# Designing an antibody against a bacterial PadR-domain protein

The target is the bacterial transcription regulator PadR N-terminal domain-containing protein.

Target sequence: MIKFFLLKVLYKDKESYGYKIVKRIEELSEGLCRPTESTIYPALEQLKKGGYVEVRKESAGARVKKIYALNESGRSVYRAAAKAYGEIIPLLREAIML

Starting antibody Fv, numbered sequentially along each chain: VH: QVQLQESGPGLVKPSETLSLTCTVSGFSISGYGVHWVRQAPGKGLEWLGVIHVGVVPDYNTPFTSRLTISVDTSKNQFSLKLSSVTAADTAVYYCARVYDGGLGHWGQGTLVTVSS VL: EIVLTQSPDFQSVTPKEKVTITCRASQSVRSSLHWYQQKPDQSPKLLIKHASELASGIPSRFSGSGSGTDFTLTINSLEAEDAATYYCQQSFYFPQTFGQGTKLEIK

Predicted structure:
Amino acid sequence: MIKFFLLKVLYKDKESYGYKIVKRIEELSEGLCRPTESTIYPALEQLKKGGYVEVRKESAGARVKKIYALNESGRSVYRAAAKAYGEIIPLLREAIML
Amino acid sequence: QVQLQESGPGLVKPSETLSLTCTVSGFSISGYGVHWVRQAPGKGLEWLGVIHVGVVPDYNTPFTSRLTISVDTSKNQFSLKLSSVTAADTAVYYCARVYDGGLGHWGQGTLVTVSS
Amino acid sequence: EIVLTQSPDFQSVTPKEKVTITCRASQSVRSSLHWYQQKPDQSPKLLIKHASELASGIPSRFSGSGSGTDFTLTINSLEAEDAATYYCQQSFYFPQTFGQGTKLEIK
């Protein structure tokens, strides 16, 4: 679930960095998902190792900021995952009816 | 240990279908895309396409009408079929798995010759 | 389609010298550019990932730099076993593409 929101944020925003990603996940989930930076970095590393995101370093004075973006593999996987969730959500609503 | 191994016939007649299998081990196939790349003798590397389990394959533009890439998760096998082959399709065919954005794990390659 | 143009196509180099190979993309691929080494009758071997990150098990004499459209592979002290063909590859857009290759020979 956290990886899906990471893909969604990077798909919608094109590129982003740790703190901003955390805020955007909270916004896009309407407060239901509230990760921390310590939670998202392992998931971002897994997405990078899997070949779905790229990272670049941006110098900002004395600090280095990591900027994440989806490559086309990541965009393709996000589109497939978003489509799958869109098809299953109505079925789950009918099954639960609470 | 990640391993990929291509197999298939080394000789295919013109106009027929080239069919290859990539058998993989040492990793969860649902976590990684598998790419197909070929290299004509004495030439450079050409990306053919990629498949992620559960996702429609993406193909290089010249191959969209002739190329089919698929996966059989029960056998840990990826497949490539290229229809209507000509001598221009003679190449070493590789399957490869992504590692951190790049293609870090490659099969040994299999030469396919298209000849009468 | 992103065209990757390598320079030079061929280079004959003396051992221990510094070698620089460039890769220019027809449009920005950010940092999604990777470098491969291929020796005769062998599969390509990943050297550099994400423009500048050394792949596992690759000697530190190899390094990469650049972002956007201009990238460089550097071999700081060439060794005899580095005679090979080198390719850049971009993974930011589909279709993924390779450069035409740079063949290094040892004098």

All structures and binding outcomes here are computed predictions, not measurements.

## The outer loops

Problem: How does heavy-chain Val55Ala compare with the starting design?

Solution: It ranks lower and is dropped. Val55 rests against target Ala80, and the variant cannot be placed reliably. Alanine may be too short to keep this hydrophobic contact.

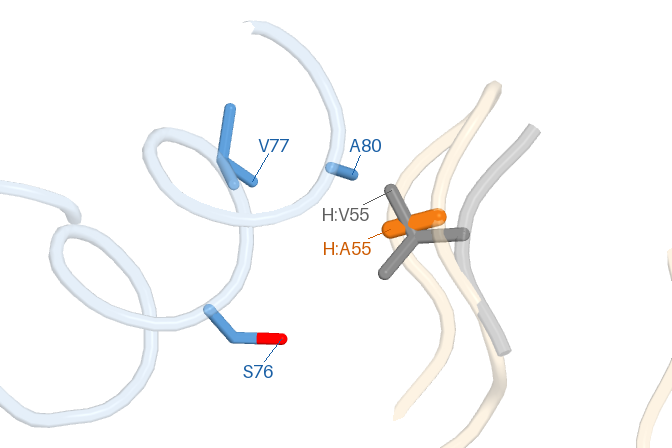
Heavy-chain Val55Ala, old side chain gray and new orange, with target Ser76, Val77 and Ala80 in blue. Throughout, dashed lines are the polar contacts of just the one model drawn; the description keeps to bonds found in a majority of the models.

Problem: What does light-chain Glu53Ala/Ser91Thr do?

Solution: It is predicted to bind worse, so the starting design remains the current lead. Glu53 forms a salt bridge with target Lys48, while Ser91 grazes target Asn71 and Glu72. No dependable complex emerges, and neither mutation can be singled out.

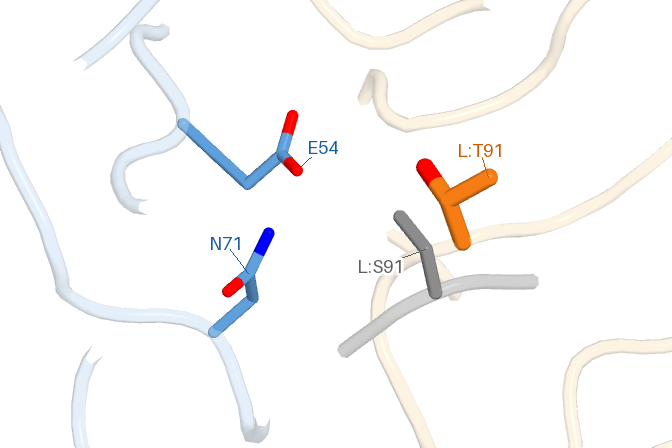
Light-chain Ser91Thr with target Glu54 and Asn71.

Problem: How does light-chain Ser31Phe fare?

Solution: It ranks higher and becomes the current lead. The backbone hydrogen bond to target Glu54 survives, and the ring lies against target Arg56. Arginine offers a broad surface for aromatic packing, which probably explains the gain. Light-chain Arg30 also gains a salt bridge with target Glu54, though it approaches the positive Arg56.

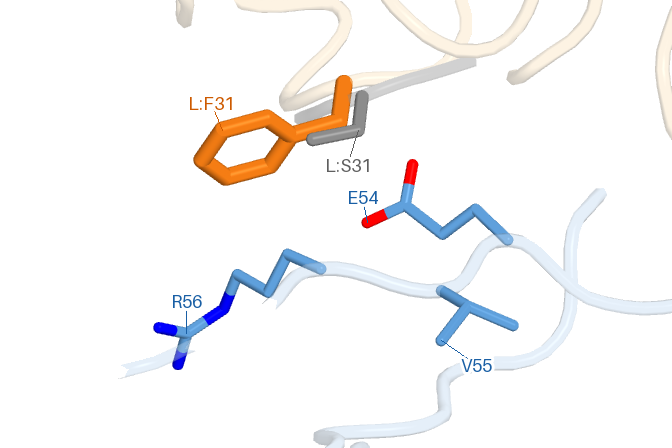
Light-chain Ser31Phe with target Glu54, Val55 and Arg56.

## CDR-H2 and CDR-H3

Problem: What follows from heavy-chain Asp58Asn/Val98Tyr?

Solution: The variant ranks lower and is discarded. Position 58 loses its hydrogen bond to target Ser76. Val98 touches target Gly50 and Gly51, whereas the bulkier tyrosine keeps only Gly51. Either loss could matter.

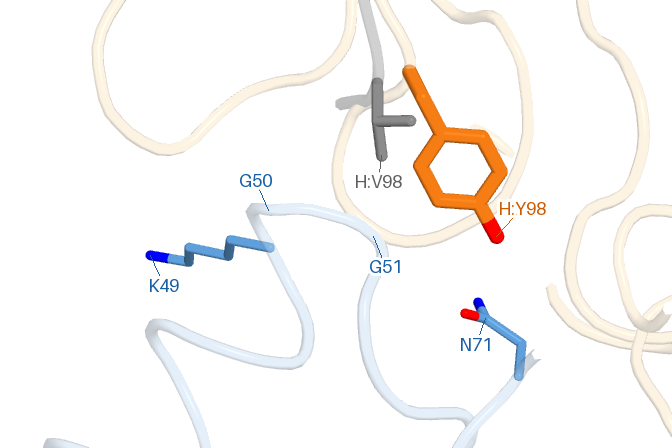
Heavy-chain Val98Tyr with target Lys49, Gly50, Gly51 and Asn71.

Problem: Where does heavy-chain Val53Gly/Val98Thr rank?

Solution: Higher, and both mutations are kept. Gly53 skims target Tyr52, where valine has no stable contact, and Thr98 touches target Gly50 and Gly51 more lightly than valine. Some contacts disappear, but heavy-chain His52 and Val56 gain packing against target Ser73 and Ala80, respectively, suggesting that the loops settle more favorably.

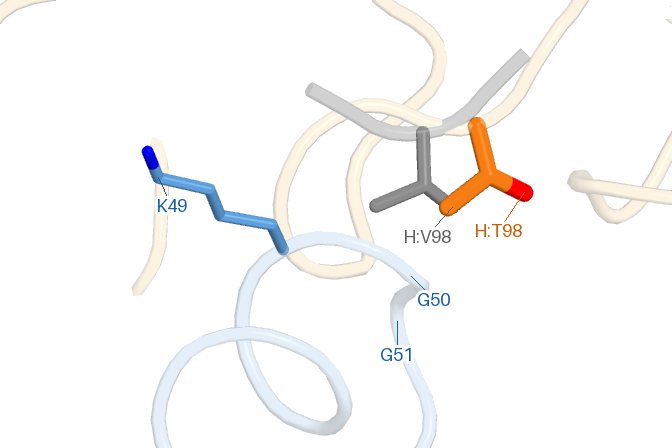
Heavy-chain Val98Thr with target Lys49, Gly50 and Gly51.

Problem: What is the effect of heavy-chain Val56Ile?

Solution: The ranking is about the same, so valine stays. Isoleucine reaches target Val77 as well as Ala80, without evident benefit.

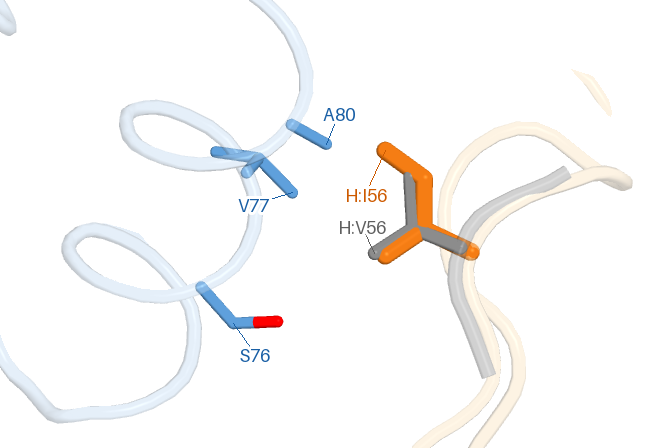
Heavy-chain Val56Ile with target Ser76, Val77 and Ala80.

Problem: How does heavy-chain Gly53Leu/Asp58Leu compare?

Solution: It is predicted to bind far worse and is dropped. Its placement is uncertain, but Leu58 cannot reproduce aspartate's hydrogen bond to target Ser76, and Leu53 may crowd target Tyr52.

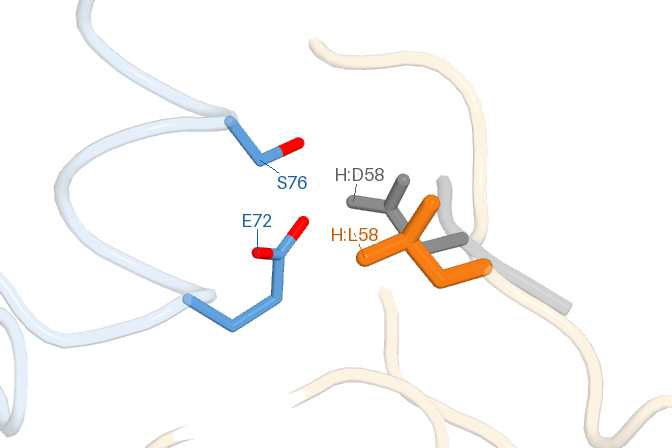
Heavy-chain Asp58Leu with target Glu72 and Ser76.

## The margins of the interface

Problem: What happens with light-chain Val29Lys/Ser91Met?

Solution: It ranks lower, leaving the current lead unchanged. Position 29 loses its faint contact with target Glu54, and Met91 only brushes target Asn71. Light-chain Phe31 and Ser32 lose their backbone hydrogen bonds to Glu54, suggesting a disturbed CDR-L1.

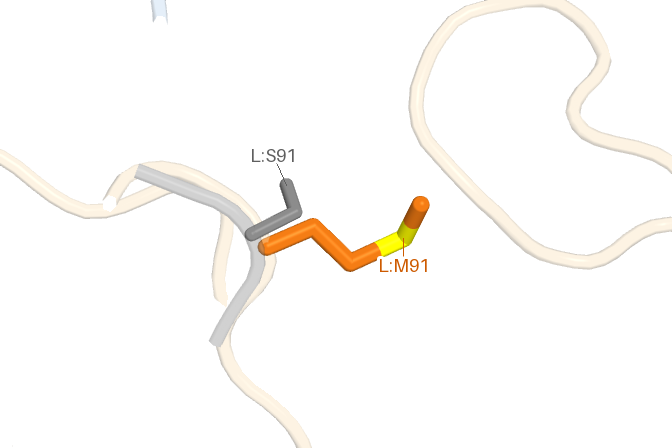
Light-chain Ser91Met, with no target residue near enough to draw.

Problem: How does heavy-chain Leu103Ala fare?

Solution: It ranks roughly level and is not adopted. Neither side chain engages the target steadily, consistent with the small effect of trimming here.

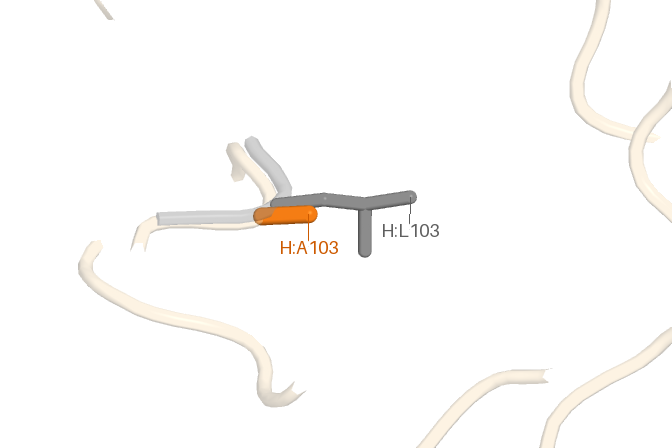
Heavy-chain Leu103Ala, with no target residue within drawing range.

Problem: What does heavy-chain Tyr99Asp/light-chain Ser52Asn do?

Solution: Predicted to bind better, it becomes the current lead. Tyr99 only grazes target Lys49, and neither new residue makes a lasting contact. Heavy-chain Gly33 gains a backbone hydrogen bond with target Gly50. Target Lys48 loses both a repulsive neighbor, light-chain Lys49, and its salt bridge with light-chain Glu53. The benefit appears indirect.

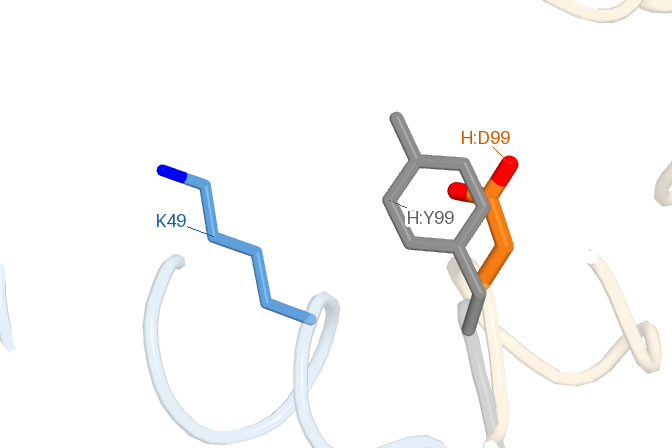
Heavy-chain Tyr99Asp with target Lys49.

Problem: Where does light-chain Tyr93Pro rank?

Solution: Far lower, so tyrosine stays. Its slight contacts with target Glu72 and Arg75 hardly explain why the variant has no reliable placement. Proline may distort the backbone of neighboring light-chain Phe92, which hydrogen-bonds to both.

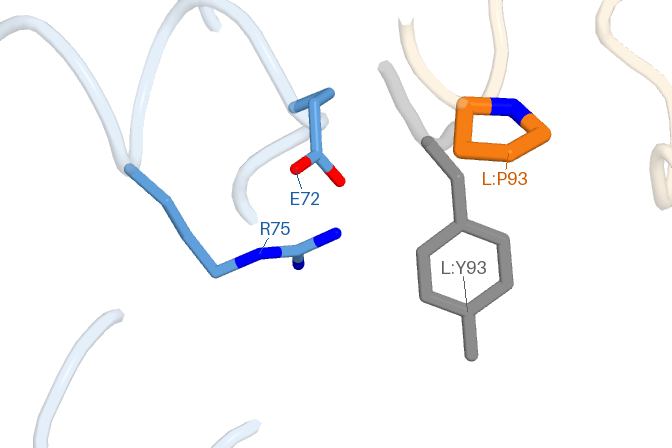
Light-chain Tyr93Pro with target Glu72 and Arg75.

## Around the target's glycine loop and adjoining strand

Problem: What follows from heavy-chain Gly33Ala/Thr98Asn?

Solution: The variant ranks far lower and is set aside. Position 33 switches its backbone hydrogen bond from target Gly50 to Lys49. Position 98 trades packing against target Gly50 and Gly51 for a bond to the Lys48 backbone. The antibody shifts, losing CDR-H2 contacts with target Ser76, Val77 and Ala80, which probably outweighs its new bonds.

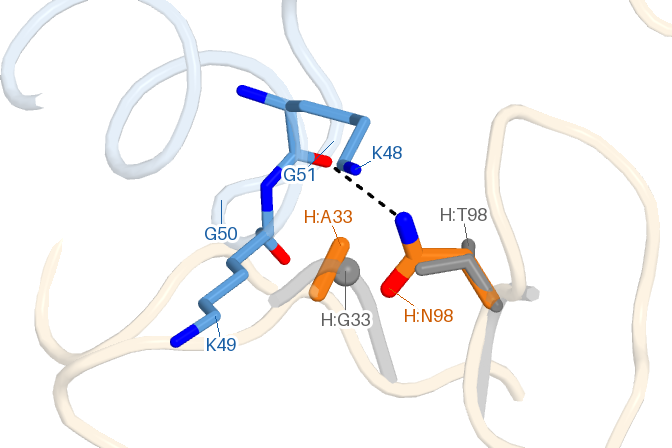
Heavy-chain Gly33Ala/Thr98Asn, with the old binder overlaid on the new pose, beside target Lys48 through Gly51.

Problem: How does heavy-chain Asp58Asn/light-chain Phe31Trp compare?

Solution: It is predicted to bind far worse and is not kept. Direct contacts do not explain this: Asn58 still bonds to target Ser76, and Trp31 retains target Glu54 and Arg56. Possible costs lie elsewhere, as light-chain Arg30 loses its salt bridge with Glu54 and heavy-chain Gly33 its bond to target Gly50.

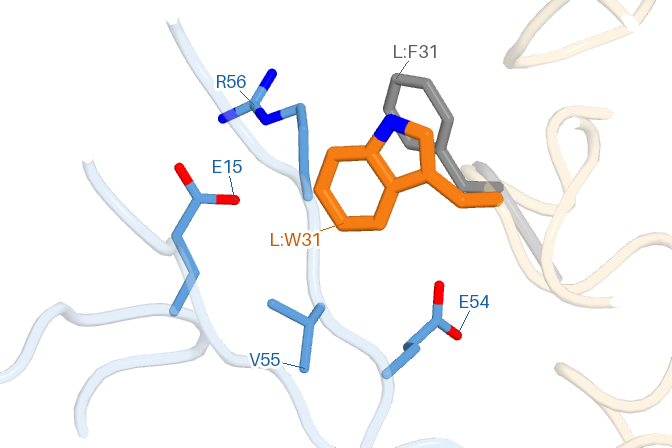
Light-chain Phe31Trp with target Glu15, Glu54, Val55 and Arg56.

Problem: What happens with heavy-chain Asp100Asn/light-chain Arg30Glu?

Solution: It ranks far lower, and the current lead stands. No trustworthy complex is modelled, plausibly because of charge. Asn100 cannot keep the salt bridge with target Lys48, and Glu30 puts an acid where arginine pairs with target Glu15 and Glu54.

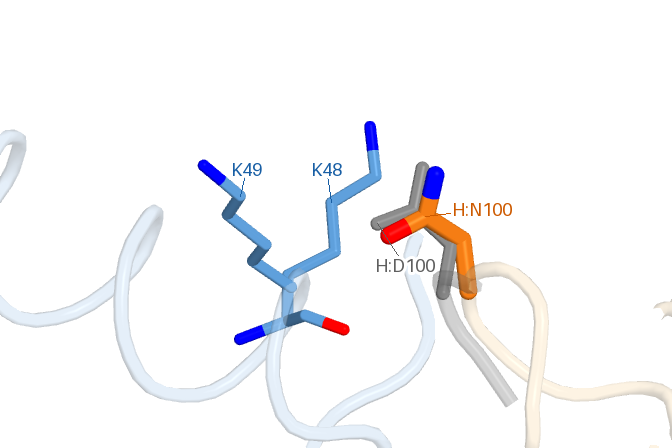
Heavy-chain Asp100Asn with target Lys48 and Lys49.

Problem: How does heavy-chain His52Tyr/light-chain Phe92Glu fare?

Solution: Predicted binding is far worse, and both mutations are dropped. His52 nestles against target Tyr52, Ser73 and Val77, while Phe92 lies against target Glu54 and Asn71. The new arrangement is uncertain, but tyrosine may be too large, and glutamate may repel Glu54.

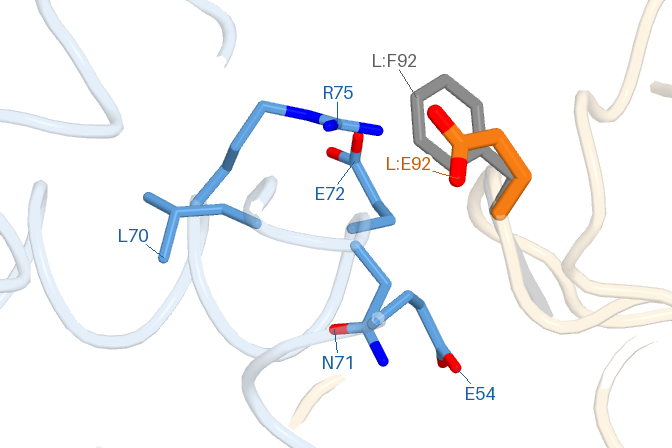
Light-chain Phe92Glu with target Glu54, Leu70, Asn71, Glu72 and Arg75.

Problem: Where does heavy-chain Asp100Glu/light-chain Gln96His rank?

Solution: Lower, so neither is retained. Glu100 still touches target Lys48 but loses the salt bridge and approaches the negative target Glu45, suggesting that length matters alongside charge. His96, like glutamine, only skims target Ser73.

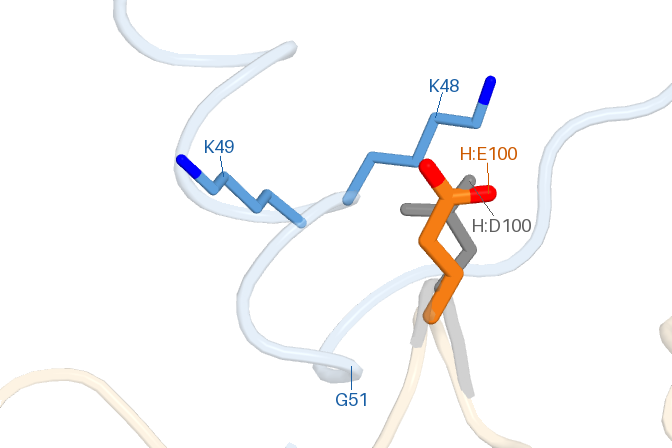
Heavy-chain Asp100Glu with target Lys48, Lys49 and Gly51.

Problem: What does heavy-chain Asp100Glu/light-chain Ser32Lys do?

Solution: It ranks far lower and is discarded. The complex cannot be modelled reliably. Glu100 may again miss the bridge to target Lys48, and lysine, despite its complementary charge, may not fit where Ser32 hydrogen-bonds to target Glu54.

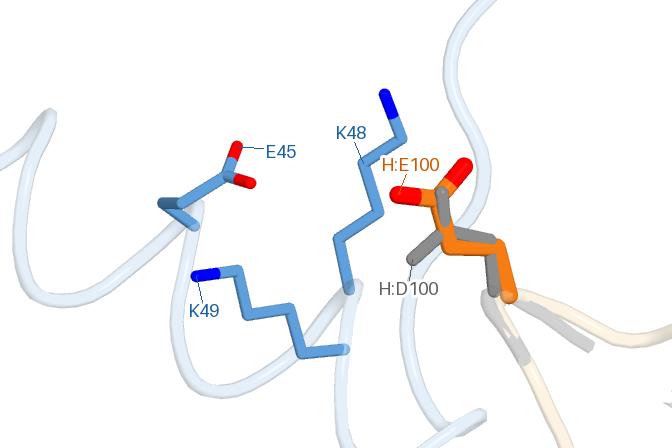
Heavy-chain Asp100Glu with target Glu45, Lys48 and Lys49.

Problem: What follows from heavy-chain Gly33Ser/Thr98Asn?

Solution: It ranks higher and becomes the current lead. Ser33 gives up glycine's backbone bond, only brushing target Gly50 and Tyr52. Asn98 replaces threonine's packing with hydrogen bonds to the backbone of target Lys49 and Gly50, a natural role for an amide. Only serine versus alanine at 33 separates this variant from Gly33Ala/Thr98Asn, so that choice matters greatly alongside Asn98, although serine's faint contacts do not show why.

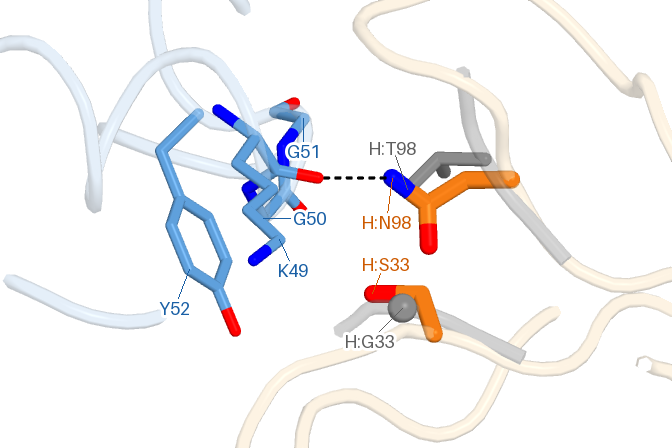
Heavy-chain Gly33Ser/Thr98Asn with target Lys49 through Tyr52.

## The whole interface

This last variant is the best overall, predicted to bind far better than the start, with a confidently modelled interface. It carries heavy-chain Gly33Ser/Val53Gly/Val98Asn/Tyr99Asp and light-chain Ser31Phe/Ser52Asn.

Final sequence: VH: QVQLQESGPGLVKPSETLSLTCTVSGFSISGYSVHWVRQAPGKGLEWLGVIHGGVVPDYNTPFTSRLTISVDTSKNQFSLKLSSVTAADTAVYYCARNDDGGLGHWGQGTLVTVSS VL: EIVLTQSPDFQSVTPKEKVTITCRASQSVRFSLHWYQQKPDQSPKLLIKHANELASGIPSRFSGSGSGTDFTLTINSLEAEDAATYYCQQSFYFPQTFGQGTKLEIK

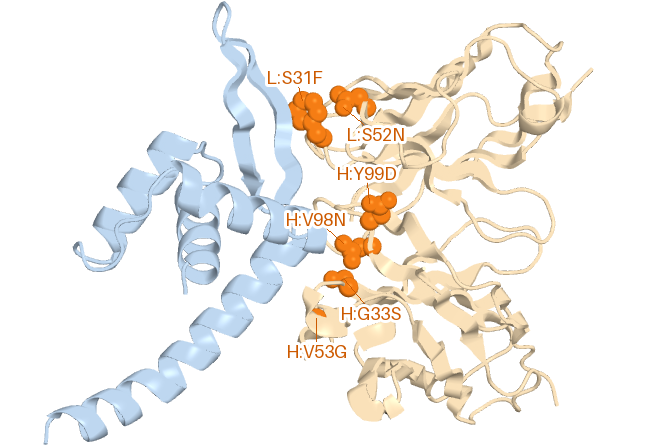
The final complex, target pale blue and binder pale orange, with side chains that differ from the start as orange spheres.

In the heavy chain, the predictions favor a short acid at 100 for target Lys48, and Asn98 together with Ser33 for the backbone around target Gly50. Along the target helix, they favor heavy-chain His52 against Ser73 and Val77, a hydrophobic residue at 56 against Val77 and Ala80, and heavy-chain Asp58 bonding to Ser76.

In the light chain, they favor positive Arg30 for target Glu15 and Glu54, Phe31 against target Arg56, and small, polar Ser32 at Glu54. Aromatic Phe92 and Phe94 cover target Asn71 through Ser73, though position 94 is untested.

The predictions disfavor alanine at heavy-chain 55, proline at light-chain 93, and heavy-chain Ala33 combined with Asn98. Paired mutations also suggest, less conclusively, avoiding mismatched charges and extra bulk at closely fitted polar contacts.